# Nanobody variants against a Shewanella biotin/lipoyl-binding protein

Target, biotin/lipoyl-binding protein from Shewanella (possibly one domain of it): MAEQVEVKIPGSVWKVLVEVGDKVEAGDVLFILEVMKTEVPHEAPIAGEITKIFIGEGSIVDAQDPAIEIS

Starting nanobody, the first parent sequence, numbered sequentially along the chain: QVQLQESGGGLVQPGGSLRLSCIASGRIDDDFMIGWFRQVPGKERTFVSGIGWGSGSAYYVNSVKGRFTISRDRAKNTVYLQMNSLKPEDTAVYYCAAEDKVTDDKYWGQGTQVTVSS

In silico complex, binder last:
């Protein structure tokens, strides 16, 4: 059963810190948005393996856009 | 142009609650993030919480998760920050902020003081 991590608020993607195949634990930072020139990290909600990445560095994103899939 | 006006700050004892309001004048569309930053004298302004205007989806920094709740009322052009279980380290000037991610326009309120002290 896969968990789809969504973008929480509108912003731009500053960094993506994981690659497909990486294993993560709950609380690991997956990607960072820039909002009002401030870094806004998004963390893994569960442990698992990164199976998909839907976002790229420099992209403008909306809340609820899919960002990363963890299995 | 968007103008932001905060209210609801004050002095409260540890464990207490406050509700901040941010009223926006001007048109806010679904592309906006509206949220709260806070600043302690001598330090940089830090992000606290934000909400997507269109979606109502919220983000909280870890230090306030479970204690603060952000919400918006589209009919009143208002964003609220309900602050519960307040701690002395929450003492700061709280600023409402808005960003249109499409135009890269940024707007700030003038700030409201929150003081948590015995």
């Amino acid at each position: 059963m896969a968990e789809q991590v969504e973008v929480k608020i509108p912003g731009s993607v500053w960094k993506v810190l994981v690659e497909v195949g990486d294993k993560v634990e709950a609380g690991d930072v997956l990607f960072i948005l820039e909002v009002m020139k401030t870094e806004v990290p998004h963390e893994a909600p569960i442990a698992g393996e990164i199976t998909k990445i839907f976002i790229g560095e420099g992209s403008i994103v909306d809340a609820q856009d899919p960002a990363i899939e963890i299995s | 142009q968007v103008q932001l006006q905060e209210s609801g700050g004050g002095l409260v004892q540890p464990g207490g609650s406050l509700r901040l309001s941010c009223i926006a004048s001007g048109r806010i569309d679904d592309d906006f993030m509206i949220g709260w930053f806070r600043q302690v004298p001598g330090k940089e302004r830090t992000f606290v919480s934000g909400i997507g205007w269109g979606s109502g989806s919220a983000y909280y920094v870890n230090s306030v998760k479970g204690r603060f709740t952000i919400s918006r009322d589209r009919a009143k052009n208002t964003v609220y920050l309900q602050m519960n279980s307040l701690k002395p380290e929450d003492t700061a000037v709280y600023y409402c902020a808005a960003e249109d991610k499409v135009t890269d326009d940024k707007y700030w309120g003038q700030g409201t003081q929150v003081t948590v002290s015995s």

None of these nanobodies has been made or tested; the structures are computed, and every effect on binding is a prediction.

## E99F

The E99F mutation is predicted to make the nanobody bind the target much worse, so the parent sequence stays as it is. Glu99 sits in CDR3, the third binding loop. In the parent it lies against the target's Val35 and Met36, and its side chain hydrogen-bonds to the backbone of Met36. With Phe99 the model settles on no reliable placement, so no new contacts can be read. Phe cannot make that side-chain hydrogen bond, which probably contributes to the loss.

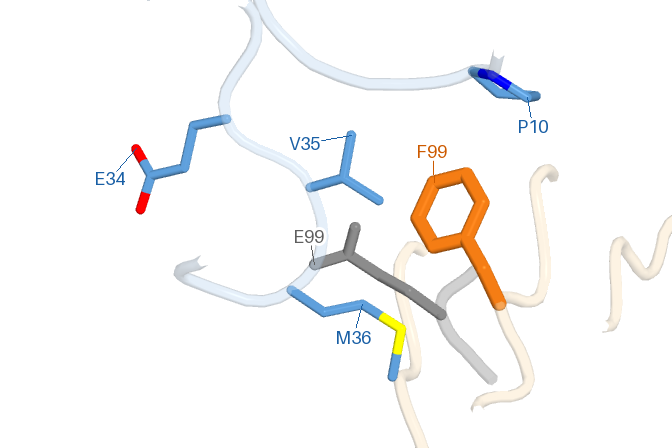
Close-up of E99F, with the old side chain in gray, the new one in orange and the target's Pro10, Glu34, Val35 and Met36 in blue. These views use one predicted model apiece and draw its polar contacts as dashes; the text follows the consensus of the predictions, so the two can differ.

## K106L

Scored as a prediction, K106L is strongly detrimental, and the parent sequence is kept. Lys106, also in CDR3, rests on the target's Met36 and Lys37, and Leu106 rests on the same two residues. The difference shows up elsewhere: the binding pose shifts, Met33 loses Pro10 and Val35, and Ser57 loses its hydrogen bond to the backbone of Lys8. Tyr59 gains Pro10 and Ala63, and the backbone of Asp104 gains a hydrogen bond to Lys37. The losses may outweigh the gains, but the contacts at position 106 itself do not explain the result.

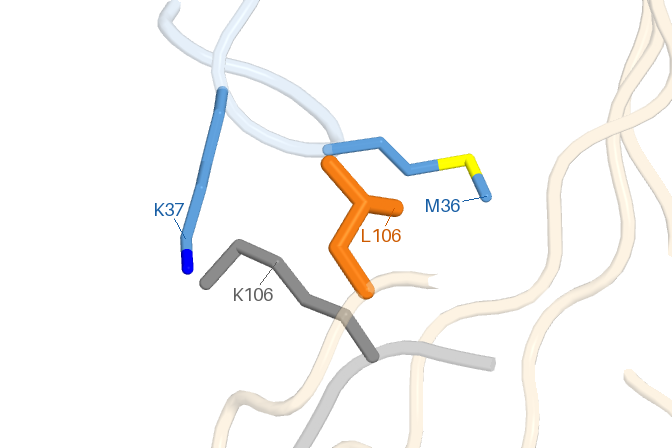
Close-up of K106L with the target's Met36 and Lys37.

## G50M

The predicted affinity class for G50M is compromised relative to the parent sequence, which is retained. Gly50 is in CDR2 and only just reaches the target's Ile9. Met50 covers both Ile9 and Met36, so the position itself gains greasy contact. Yet the pose shifts: Met33 loses Val35, Ser57 loses its hydrogen bond to Lys8's backbone, and Tyr59 trades Val40 for Pro10 and Ala63. A likely reading is that the bulkier side chain disturbs neighbors that were already well placed.

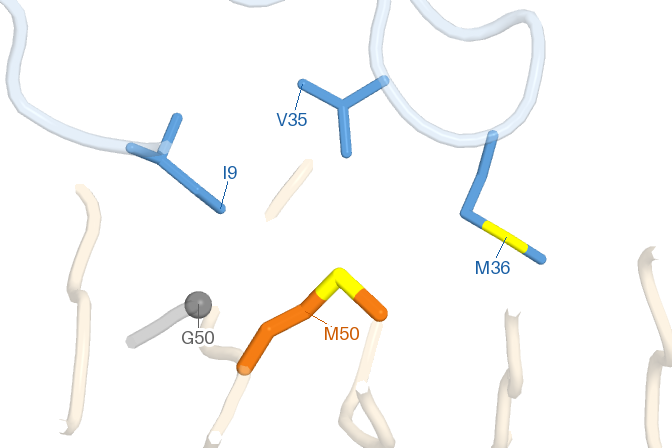
Close-up of G50M with the target's Ile9, Val35 and Met36.

## S57I

Following S57I, the binder–target complex shows badly impaired binding in the prediction, and the parent sequence does not change. Ser57, in CDR2, uses its side chain to hydrogen-bond to the backbone of the target's Lys8. The Ile57 variant has no trustworthy modelled pose, so its contacts stay unknown. Ile has no polar group in its side chain and cannot replace that hydrogen bond, a plausible part of the cost.

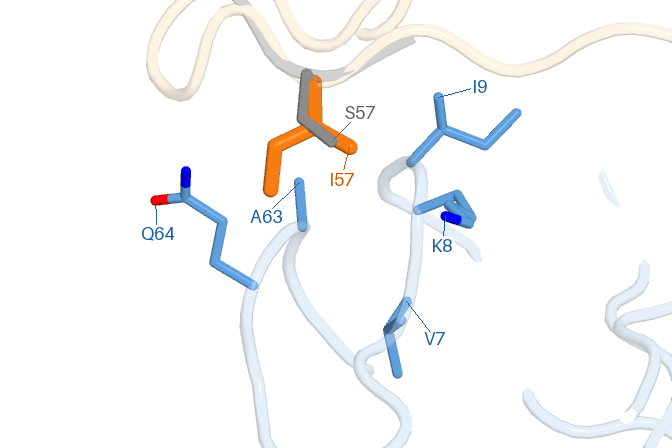
Close-up of S57I, laid onto the earlier design's pose, with the target's Val7, Lys8, Ile9, Ala63 and Gln64.

## E99P

Predicted binding after E99P is much weaker than with the parent sequence, which stays in place. This round returns to Glu99 in CDR3, the residue that touches the target's Val35 and Met36 and hydrogen-bonds to Met36's backbone. Pro99 again leaves the model without a dependable pose. Like Phe, Pro lacks a side chain that can form the hydrogen bond; it also restricts the backbone, which may not suit this loop.

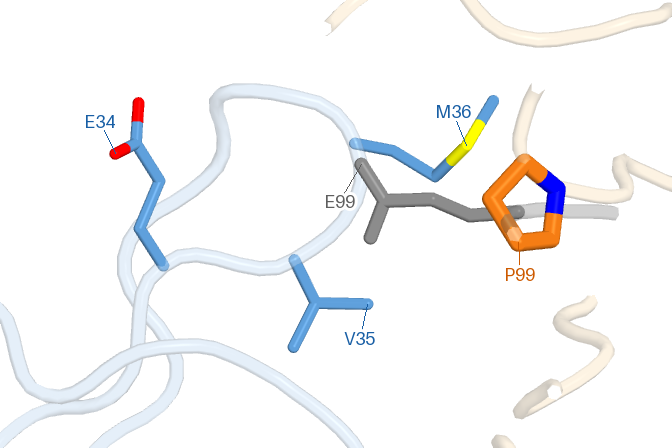
Close-up of E99P, laid onto the earlier design's pose, with the target's Glu34, Val35 and Met36.

## K101F

With K101F in place, the target is predicted to be engaged better than by the parent sequence, so Phe101 is carried forward. Lys101, in CDR3, lies along the target's Pro10, Ile60, Val61 and Asp62. Phe101 keeps Pro10 and Ile60, gives up Val61 and Asp62, and picks up Gly11 and Val35. An aromatic, uncharged side chain probably suits this largely nonpolar patch better than a charged one does.

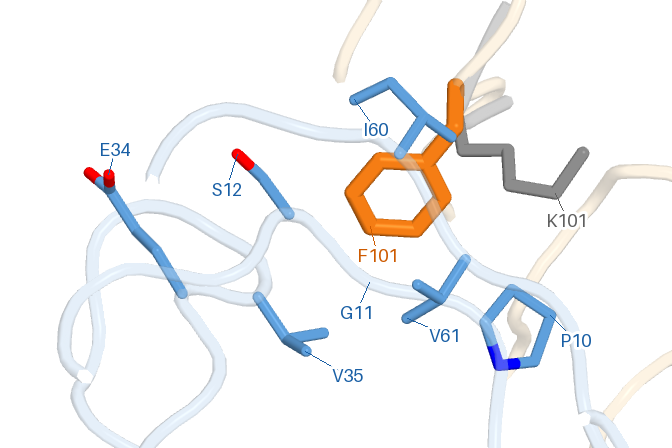
Close-up of K101F with the target's Pro10, Gly11, Ser12, Glu34, Val35, Ile60 and Val61.

## M33N

The M33N mutation is predicted to make the nanobody bind the target much worse, and the parent sequence with Phe101 stands. Met33 is in CDR1, where it nestles against the target's Ile9, Pro10 and Val35. Asn33 gives no pose firm enough to interpret. Asn is shorter and polar, so it is likely a poor substitute for Met among these nonpolar neighbors.

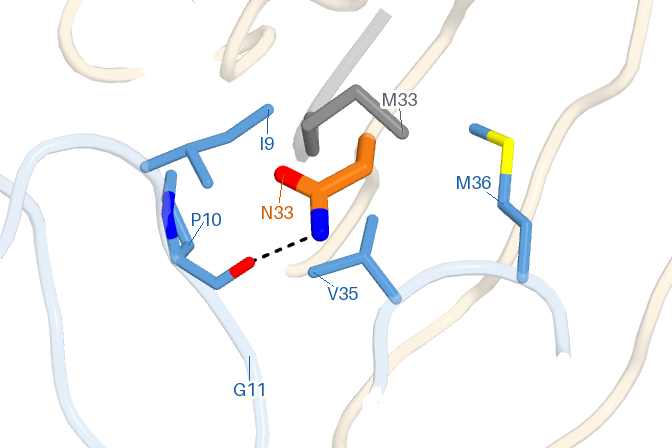
Close-up of M33N with the target's Ile9, Pro10, Gly11, Val35 and Met36.

## I51Y

The predicted verdict on I51Y is detrimental, and the parent sequence remains. Ile51 is a CDR2 residue at the margin of the interface, grazing the target's Ile9. Tyr51 does no more than that either. With the contacts essentially the same before and after, they offer no explanation for the poorer result.

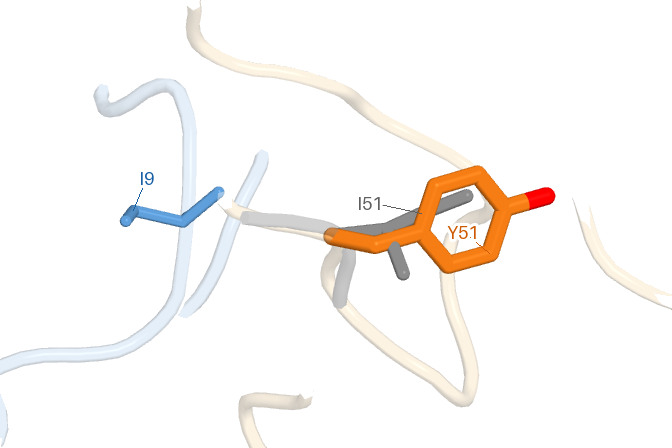
Close-up of I51Y with the target's Ile9.

## F101E

The predicted affinity class for F101E is severely compromised, so Phe101 stays in the parent sequence. Phe101 lies against the target's Pro10, Gly11, Val35 and Ile60. Once Glu101 takes its place, no confident placement emerges. A negative charge is probably unwelcome where the parent presents an aromatic ring to mostly nonpolar residues.

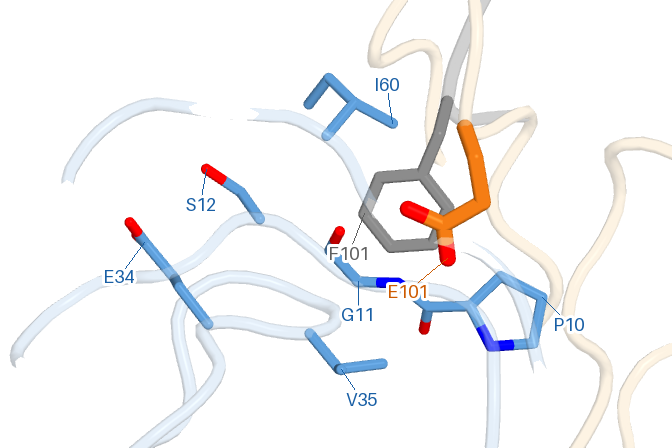
Close-up of F101E, laid onto the earlier design's pose, with the target's Pro10, Gly11, Ser12, Glu34, Val35 and Ile60.

## G52F

Following G52F, the binder–target complex shows about the same predicted binding as the parent sequence, and the mutation is not carried forward. Gly52, in CDR2, makes only marginal contact with the target's Ile9 and Pro10. Phe52 is modelled against Trp14 and Glu39 instead, in a different overall pose. The large aromatic side chain may favor Trp14, but the changed pose means this result says little about what fits at the original site.

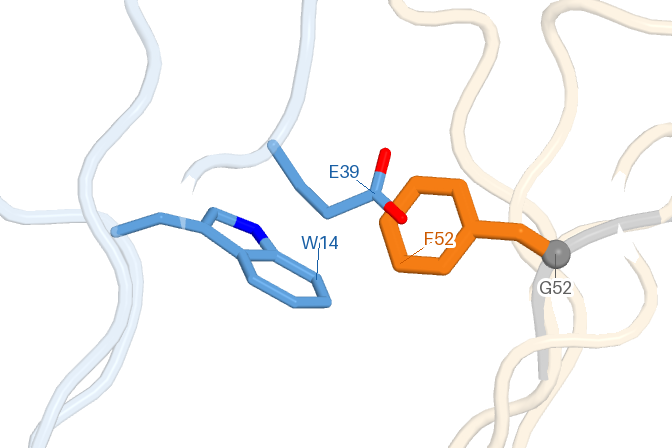
Close-up of G52F, with the old binder laid onto the new pose and the target's Trp14 and Glu39.

## S57F

Predicted binding after S57F is much weaker, and the parent sequence keeps Ser57. In the parent, this CDR2 side chain hydrogen-bonds to the backbone of the target's Lys8. Phe57 yields no pose that can be relied on. The replacement is far larger and cannot make the hydrogen bond; either property could be responsible, and this round does not separate them.

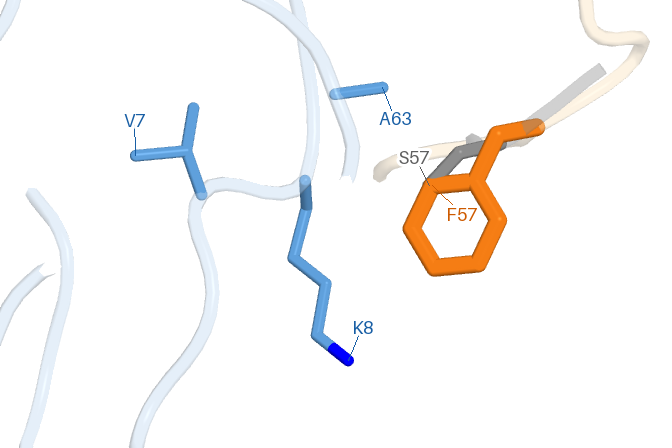
Close-up of S57F with the target's Val7, Lys8 and Ala63.

## S57I with Phe101

With S57I in place, now alongside Phe101, the target is predicted to be engaged far worse than by the parent sequence, which is unchanged. This time the contacts can be read. Ser57's hydrogen bond to the backbone of the target's Lys8 is gone, and Ile57 instead lies against Lys8, Ala63 and Gln64. Elsewhere, Phe101 loses Ile60. The added contact at position 57 apparently does not make up for the lost polar one.

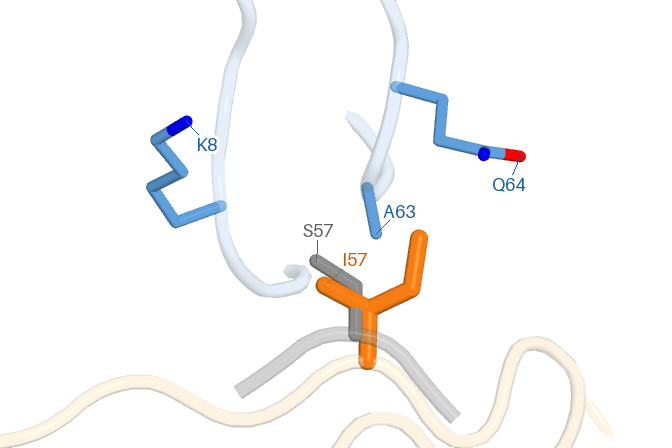
Close-up of S57I with the target's Lys8, Ala63 and Gln64.

## G52T

The G52T mutation is predicted to make the nanobody bind the target much worse, and Gly52 stays in the parent sequence. Gly52 has only slight contact with the target's Ile9 and Pro10, so little is there to lose directly. Thr52 leaves the model without a convincing pose, and the contacts do not explain the drop. Size alone is an unlikely cause, since the larger Phe at this position comes out about even, though in another pose.

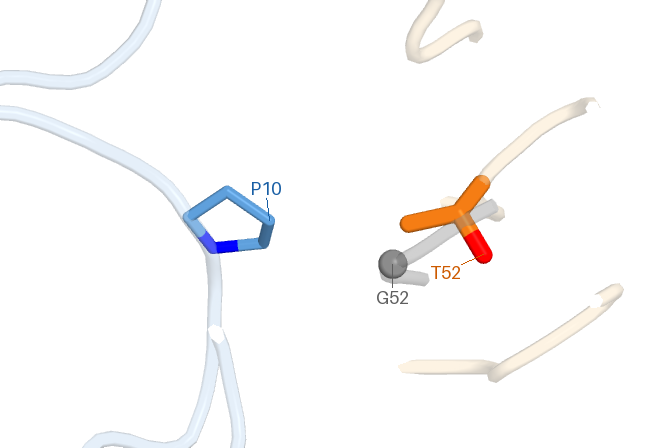
Close-up of G52T with the target's Pro10.

## F101Q

The predicted verdict on F101Q is strongly detrimental, and the parent sequence keeps Phe101. Gln101 still touches the target's Pro10 and Gly11 but loses Val35 and Ile60. Farther away, the binder's Asn62 loses its hydrogen bond to the target's Glu43. Gln is uncharged, so charge is not the only problem here; its polar side chain is probably a weaker match than Phe for the nonpolar patch.

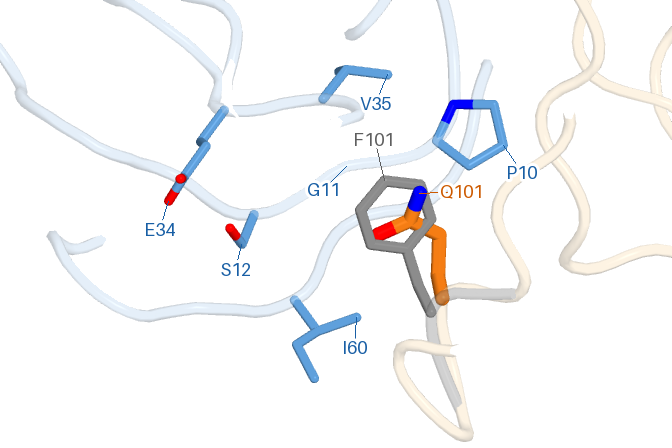
Close-up of F101Q with the target's Pro10, Gly11, Ser12, Glu34, Val35 and Ile60.

## F32M

The predicted affinity class for F32M is improved, so Met32 joins Phe101 in the parent sequence. Phe32 is in CDR1 and comes only marginally near the target's Pro10. Met32 does the same, with no new contact to credit. The gain is therefore unexplained by the interface; an effect within the nanobody itself is possible, but nothing here shows one.

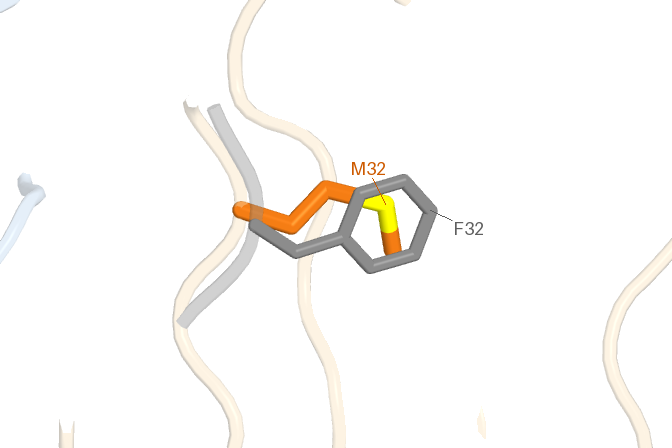
Close-up of F32M, where no target residue is close enough to be drawn.

## A97L

Following A97L, the binder–target complex shows badly impaired binding in the prediction, and the parent sequence keeps Ala97. This small CDR3 residue sits against the target's Met36. Leu97 has no lasting contact with the target, and the whole pose is different. The extra bulk may not fit where Ala does, although both side chains are nonpolar.

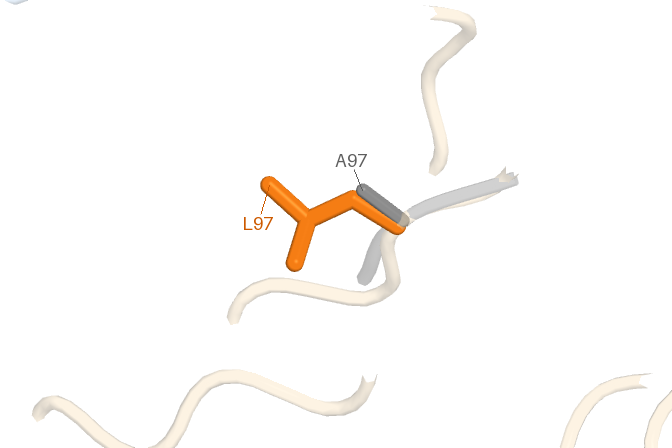
Close-up of A97L, with the old binder laid onto the new pose and no target residue close enough to be drawn.

## The resulting sequence

The overall best is F32M/K101F, predicted to bind much better than the starting nanobody: QVQLQESGGGLVQPGGSLRLSCIASGRIDDDMMIGWFRQVPGKERTFVSGIGWGSGSAYYVNSVKGRFTISRDRAKNTVYLQMNSLKPEDTAVYYCAAEDFVTDDKYWGQGTQVTVSS

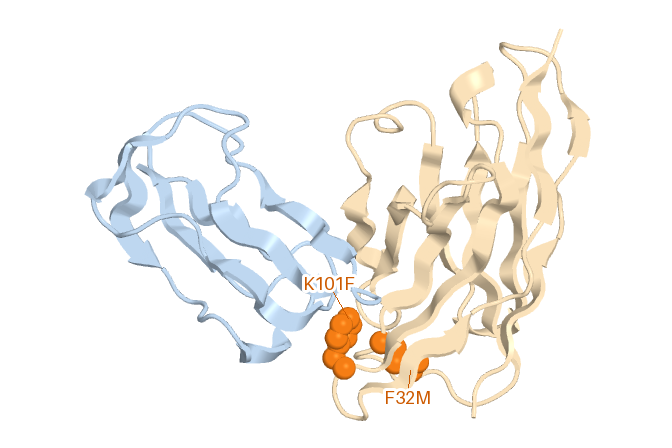
The whole final complex, with the target in pale blue, the binder in pale orange and the side chains that differ from the start as orange spheres.

## What this target wants from a binder

The predictions favor a mostly nonpolar surface with a few well-placed polar contacts. Position 101 faces the target's Pro10, Gly11, Val35 and Ile60 and does best with aromatic Phe. Lys is workable there, while Glu and Gln are both much worse than Phe. Position 33 meets Ile9, Pro10 and Val35 and favors Met over polar Asn.

Two polar side chains look worth protecting. Glu99 hydrogen-bonds to the backbone of Met36, and neither Phe nor Pro is tolerated in its place. Ser57 does the same with the backbone of Lys8; Ile fails there in both parents, and so does Phe, even though Ile can find other contacts.

Near Met36, the predictions favor small Ala97 over Leu, and Lys106 over Leu, the latter for reasons the local contacts leave open. In CDR2, Gly50 is preferred to Met, Ile51 to Tyr and Gly52 to Thr; Phe52 is neutral but moves the pose. Extra contact at one position is no guarantee of a better complex. Met32 helps, without a visible cause.

Phe37, Phe47, Tyr59, Asn62 and Trp108 also contact the target in the final model. None was varied, so keeping them is a cautious default, not a tested lesson.